The target is a core-binding (CB) domain-containing protein from Bacillaceae.

Target sequence: MCNEMQIVNFEKHLVKNGYSNLVIGQYIRKAKEFLKYKDTYSVQWTDYEELKQVISKYLKNTPLSAQKSTIQAALHAYYSQVLFYV

Starting binder sequence: QSYEDRFVEKVAKALKEGDEKKAKMYIQFFVFEQSHKIFQLSGSSSEEAEKIKAKIFNELLKRISEKLKKEYGVSSELLELFKKLFKEAEEA

Here is the predicted structure of the unmutated complex.
Amino acid sequence: MCNEMQIVNFEKHLVKNGYSNLVIGQYIRKAKEFLKYKDTYSVQWTDYEELKQVISKYLKNTPLSAQKSTIQAALHAYYSQVLFYV
Amino acid sequence: QSYEDRFVEKVAKALKEGDEKKAKMYIQFFVFEQSHKIFQLSGSSSEEAEKIKAKIFNELLKRISEKLKKEYGVSSELLELFKKLFKEAEEA
């Protein structure tokens, strides 16, 4: 419901699926940053093409290219959890 | 219910409803997460990571296809569509 509840669910997903504590921390931080950015867009989580475009635009605005692969992995894991979690 | 079983349920529903776009979306997100996880857990060797990924995805494809067929009654035609979309996501 709120972003904080969604982050708690995301953390549970990462723990259950065997991610290391280091990776969990990185993914949580990246997901939080994206959710703040996404506030400026009305993106439906079930429209993959629109979501891809928003993620792509977000990655272009990221100044450090070394972080882009981590951000992409974190967002895919986050939205996989959103799409499949009850 | 496991994460994999929720994926199978969502994909089976989308396939039976004829919603190929939604099925493709579910498959892409599932496969992309599994791929990133494999690379995160395998360390720095990209060649070895690719071999492990291919083996894991072959096993996932077989297991999930059986669940779709036996537990959700997905037709042979829809199973072939599923396998095609799964392999396309793997290669992307």

All structures and binding effects described here come from computation, not from experiment.

The first trial changes the binder's Q to S at position 28, in helix 2, and is predicted to be tolerated. Q28 rests against the target's Y48, while the shorter serine makes no lasting contact, suggesting that this touch contributes little. The parent sequence, the best design so far, keeps Q28.

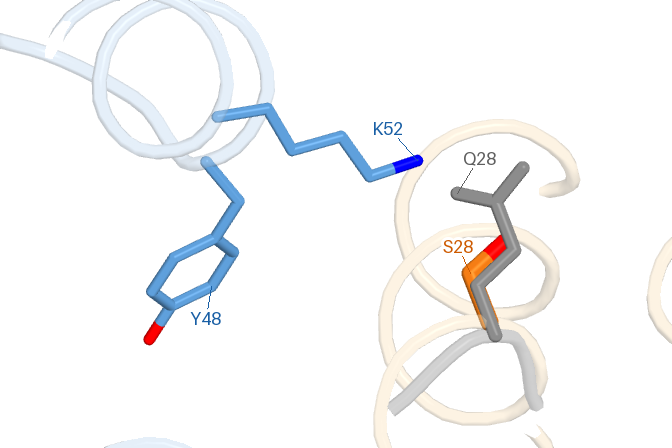
Q to S at position 28 near the target's Y48 and K52, with the old side chain gray, the new one orange and target residues blue. Here and below, any dashes link polar atoms that lie close in one sampled model; only those that persist from model to model count as bonds in the text.

Changing L to E at position 41, further along helix 2, is predicted to be highly advantageous. The leucine only grazes the target's G18. The glutamate lies against the target's Y19, S20 and V23, and hydrogen bonds to both the backbone and side chain of S20. A carboxylate probably suits this loop because it can accept hydrogen bonds that leucine cannot. E41 enters the parent sequence.

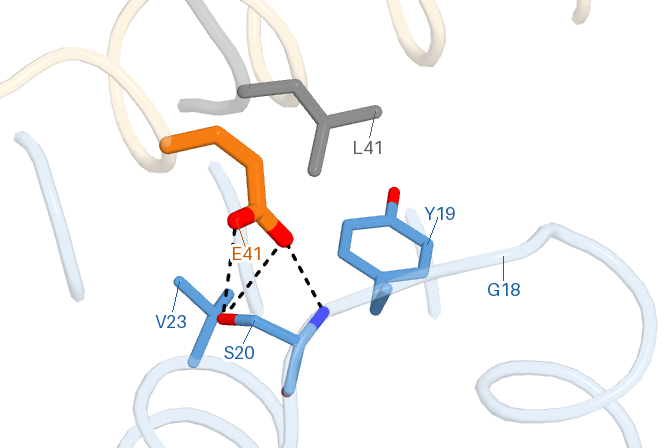
L to E at position 41, beside the target's G18, Y19, S20 and V23.

The next trial, E to Y at position 33 in helix 2, is predicted to be severely damaging. E33 hydrogen bonds to the target's H13, N17, Y19 and S80, and with tyrosine no reliable bound arrangement emerges. A bulky ring probably cannot replace a carboxylate among these polar groups, and E33 stays.

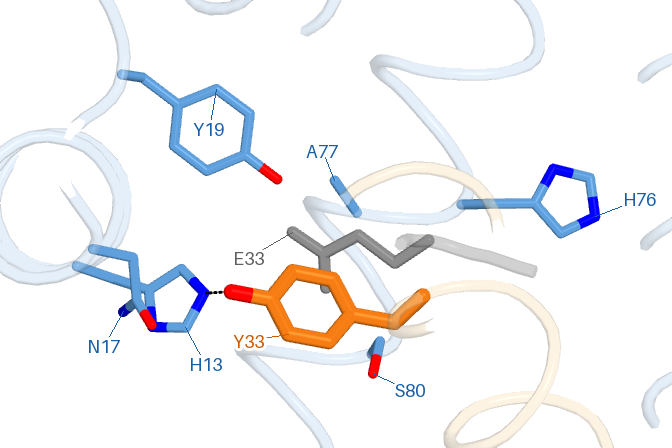
E to Y at position 33, with the target's H13, N17, Y19, H76, A77 and S80.

S to K at position 2, in the binder's opening loop, is also predicted to be severely damaging. The serine scarcely reaches the target's Y85, yet the lysine variant cannot be placed on the target with confidence. So faint a contact does not explain the result. S2 is retained.

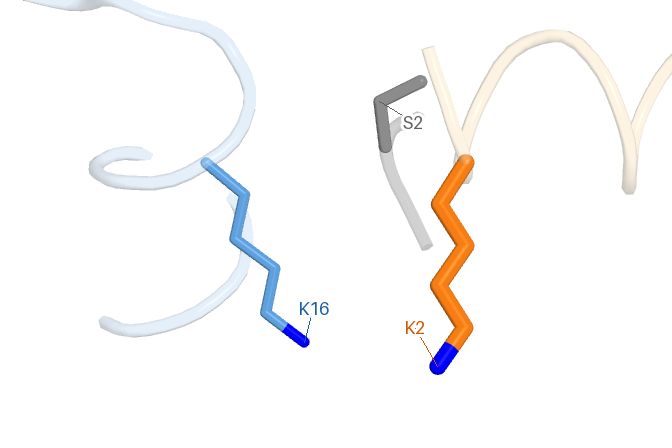
S to K at position 2, near the target's K16.

At position 32 in helix 2, F to Q is predicted to be advantageous. The phenylalanine lies against the target's Y48 and H76, whereas the glutamine keeps only Y48. The contacts offer no clear reason for the gain, though a flexible polar side chain may fit here more easily than a rigid ring. The parent sequence takes Q32.

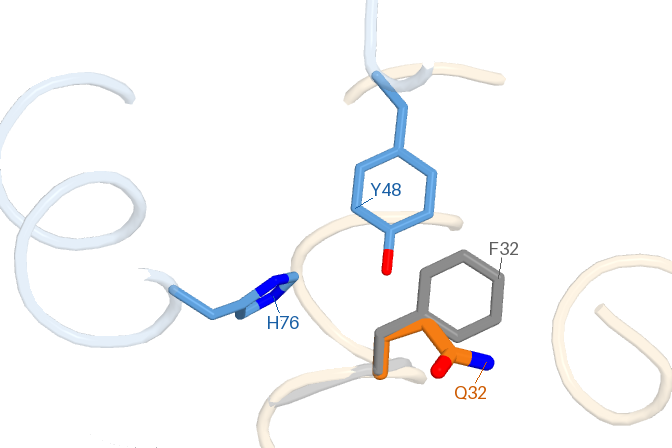
F to Q at position 32, with the target's Y48 and H76.

A change from S to G at position 76, in the binder's helix 4, is predicted to be tolerated. Neither residue makes a steady contact with the target, which fits the lack of effect. The serine remains.

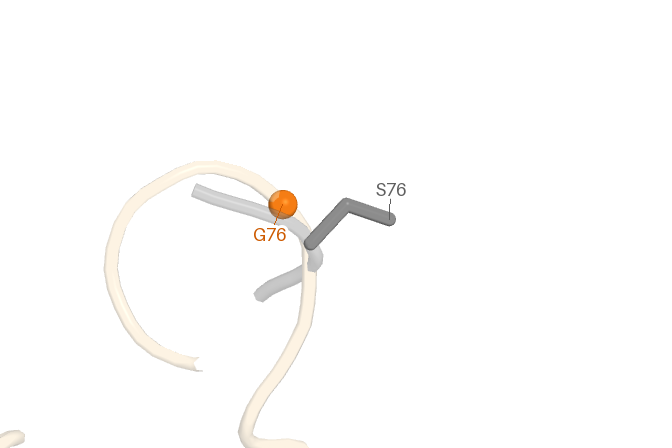
S to G at position 76, with no target residue close enough to draw.

Back in helix 2, K to V at position 37 is predicted to be strongly damaging. K37 lies along the target's Y19 and donates a hydrogen bond to the backbone of N17. Valine still touches Y19 but has neither the reach nor the amino group for that bond. Its branched shape also suits helices less well, which may add to the cost. K37 stays.

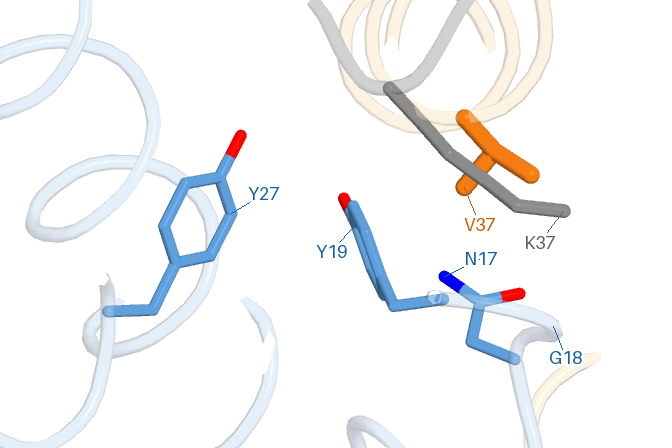
K to V at position 37, with the target's N17, G18, Y19 and Y27.

One trial pairs F to Y at position 29 with Q to D at position 40, both in helix 2, and is predicted to be damaging. F29 sits among the target's Y48, L51, Y79, S80 and L83. Tyrosine loses Y48, L51 and S80, perhaps because its hydroxyl is unwelcome in this largely hydrophobic site. Q40 spans the target's V23, Y27, T70 and A73 and hydrogen bonds to T70, while the shorter aspartate reaches and bonds to Y27 alone. Either change could be responsible, and neither is kept.

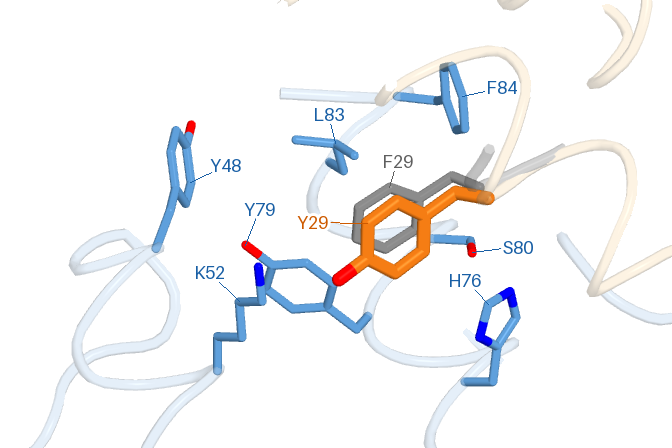
F to Y at position 29, with the target's Y48, K52, H76, Y79, S80, L83 and F84.

For Y to V at position 26, also in helix 2, the predicted effect is damaging. The tyrosine covers the target's L83 and F84, but valine touches only F84, so it is probably too small for this hydrophobic patch. Further along the helix, the binder's K37 and E41 also lose hydrogen bonds. The parent sequence keeps Y26.

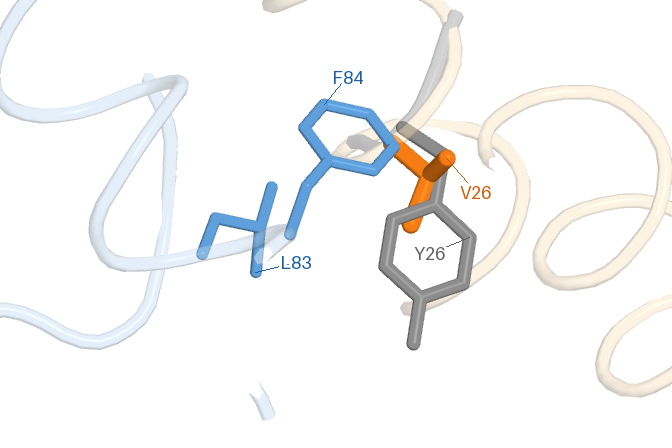
Y to V at position 26, against the target's L83 and F84.

In helix 1, Y to Q at position 3 is predicted to be highly damaging. The ring of Y3 meets the target's H13, N17 and F84, of which glutamine retains only H13. The binder's R6 also loses its hydrogen bond to the backbone of the target's F84 and comes near the like-charged K16. A broad aromatic surface seems to help seat this helix, and Y3 stays.

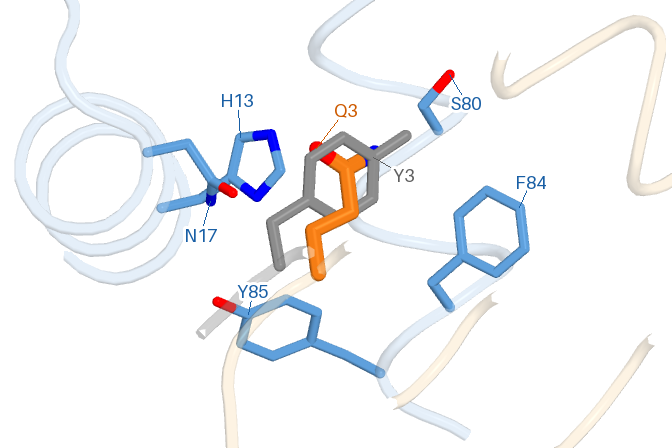
Y to Q at position 3, with the target's H13, N17, S80, F84 and Y85.

Changing E to F at position 33 is predicted to be severely damaging. Phenylalanine lies against the target's H13, N17, Y19 and A77 but makes none of the glutamate's hydrogen bonds. Together with the tyrosine result, this suggests that an aromatic ring cannot substitute for a well-placed hydrogen bond acceptor here. E33 is kept.

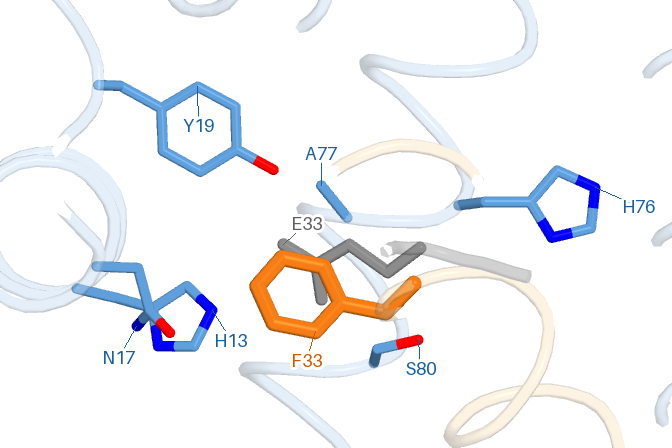
E to F at position 33, with the target's H13, N17, Y19, H76, A77 and S80.

Two changes in helix 2, M to F at position 25 and Q to L at position 40, are together predicted to be strongly damaging. Position 25 trades the target's D47 for W45, Y48 and L83, plausible partners for a ring. L40 holds only the target's V23, and the hydrogen bond to T70 disappears. This trial cannot separate the two effects, and both changes are dropped.

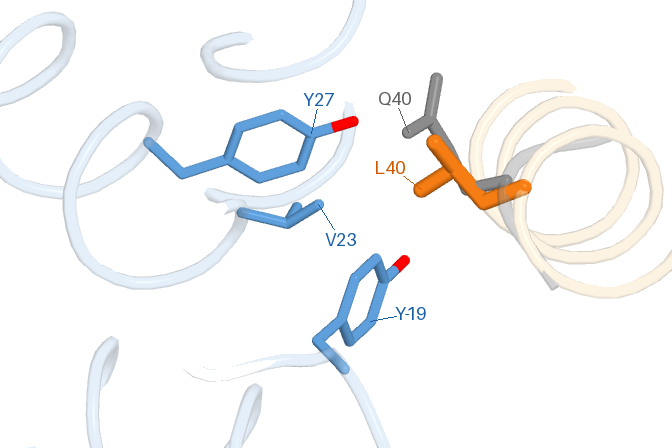
Q to L at position 40, with the old binder laid onto the new pose near the target's Y19, V23 and Y27.

Combining Q to H at position 32 with E to T at position 33 is predicted to be highly damaging. The histidine leaves the target's Y48 and merely brushes H76. The threonine hydrogen bonds to the target's S80 and the backbone of H76, but no longer reaches H13, N17 or Y19. That loss fits the earlier results at position 33, although the histidine may share the blame. The parent sequence is unchanged.

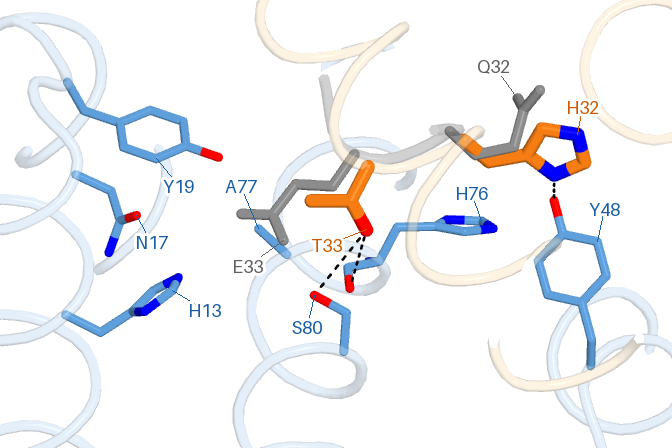
Q to H at position 32 and E to T at position 33, with the target's H13, N17, Y19, Y48, H76, A77 and S80.

On its own, Q to L at position 40 is predicted to be strongly damaging. Leucine touches the target's V23 and Y27 but gives up A73 and T70, including the hydrogen bond. This change could therefore account for the earlier loss alongside F25, whose own effect remains unknown. Since aspartate also misses T70, both the length and the polar tip of glutamine appear to matter. Q40 stays.

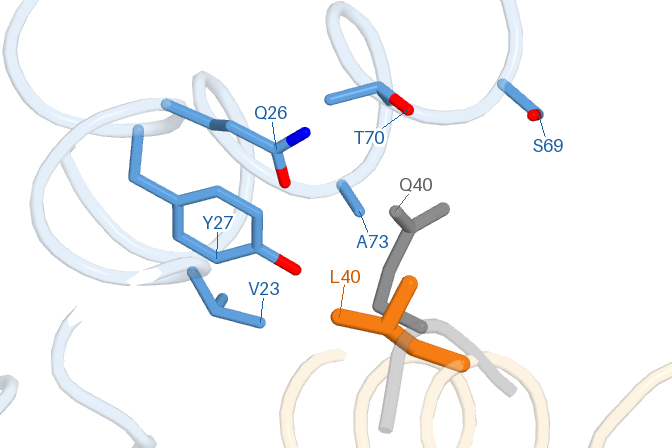
Q to L at position 40, with the target's V23, Q26, Y27, S69, T70 and A73.

A trial with Q to I at position 1 and E to R at position 41 is predicted to be severely damaging. At the binder's tip, isoleucine replaces faint contacts to the target's K16 and Y85 with packing against V86. Arginine bonds to the backbone of the target's N17 and G18, leaving S20 and V23. Swapping a hydrogen bond acceptor for a donor plausibly undoes the earlier gain at position 41, but neither change is isolated. Neither is carried forward.

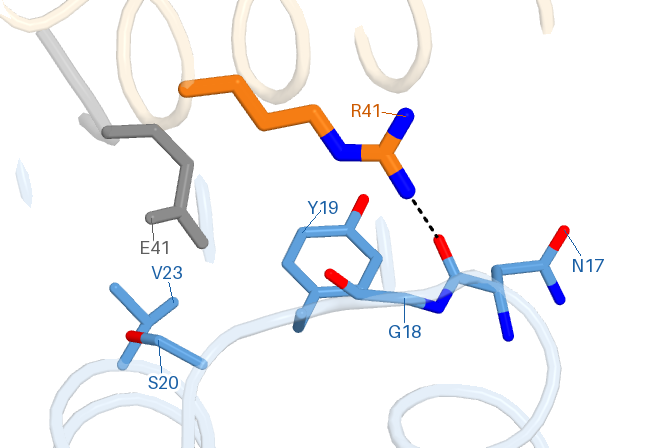
E to R at position 41, with the target's N17, G18, Y19, S20 and V23.

Y to F at position 3, made together with H to E at position 36 in helix 2, is predicted to be advantageous. F3 preserves the ring's contacts with the target's H13, N17 and F84 and adds Y85, suggesting that the hydroxyl is dispensable. E36 still lies against the target's A73 and H76 and now hydrogen bonds to H76. Nearby, the binder's Q32 gains a hydrogen bond to the target's Y48. The benefit cannot be assigned to either change, and both join the parent sequence.

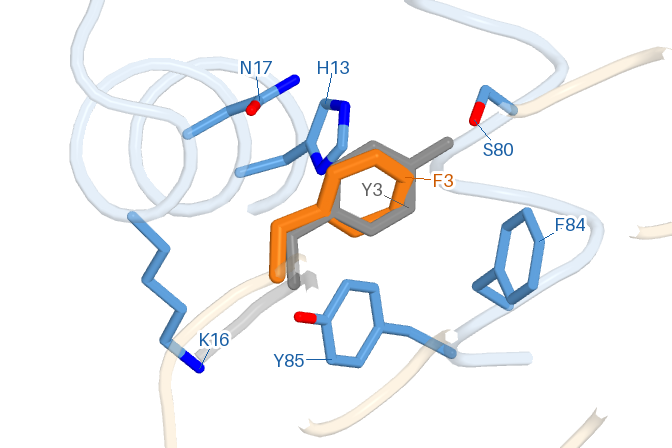
Y to F at position 3, with the target's H13, K16, N17, S80, F84 and Y85.

At position 36, E to N is predicted to be tolerated. Asparagine keeps the target's A73 but loses H76 entirely, so the glutamate's hydrogen bond does not seem essential. The parent sequence retains E36.

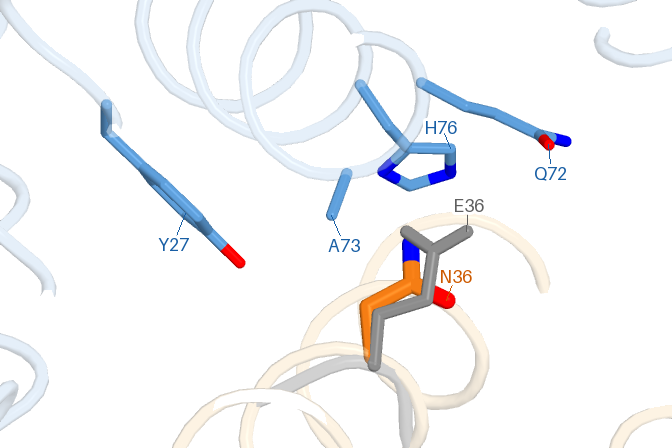
E to N at position 36, with the target's Y27, Q72, A73 and H76.

The best design overall carries Y to F at position 3, F to Q at position 32, H to E at position 36 and L to E at position 41. Its interface is modelled with confidence, and it is predicted to bind far better than the starting design.

Final binder sequence: QSFEDRFVEKVAKALKEGDEKKAKMYIQFFVQEQSEKIFQESGSSSEEAEKIKAKIFNELLKRISEKLKKEYGVSSELLELFKKLFKEAEEA

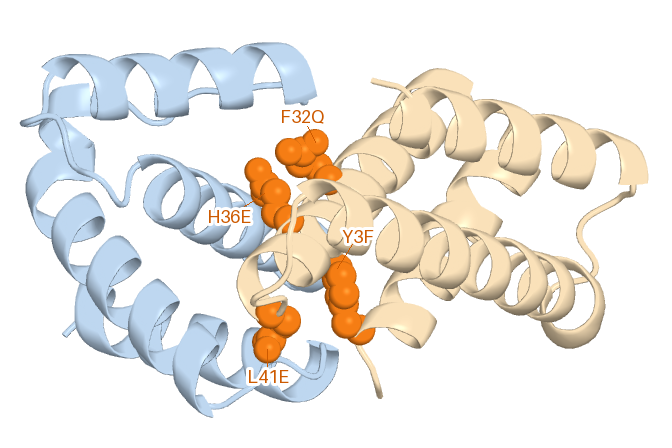
The final complex, with the target pale blue, the binder pale orange and the side chains that differ from the start as orange spheres.

For this target, the predictions favor a binder with hydrophobic packing at one end of helix 2 and well-placed polar groups along the rest. The binder needs rings at positions 3 and 26, around the target's F84, and F29 is best left against the target's Y48, L51, Y79 and L83. The polar stretch relies on binder E33 for the target's H13, N17, Y19 and S80, binder K37 for the N17 backbone, binder Q40 for T70 and binder E41 for S20. Glutamine is favored over phenylalanine at position 32, while positions 28, 36 and 76 allow some latitude. The predictions argue against hydrophobic replacements at positions 33, 37, 40 and 41, against removing the rings at positions 3 and 26, and against lysine at position 2.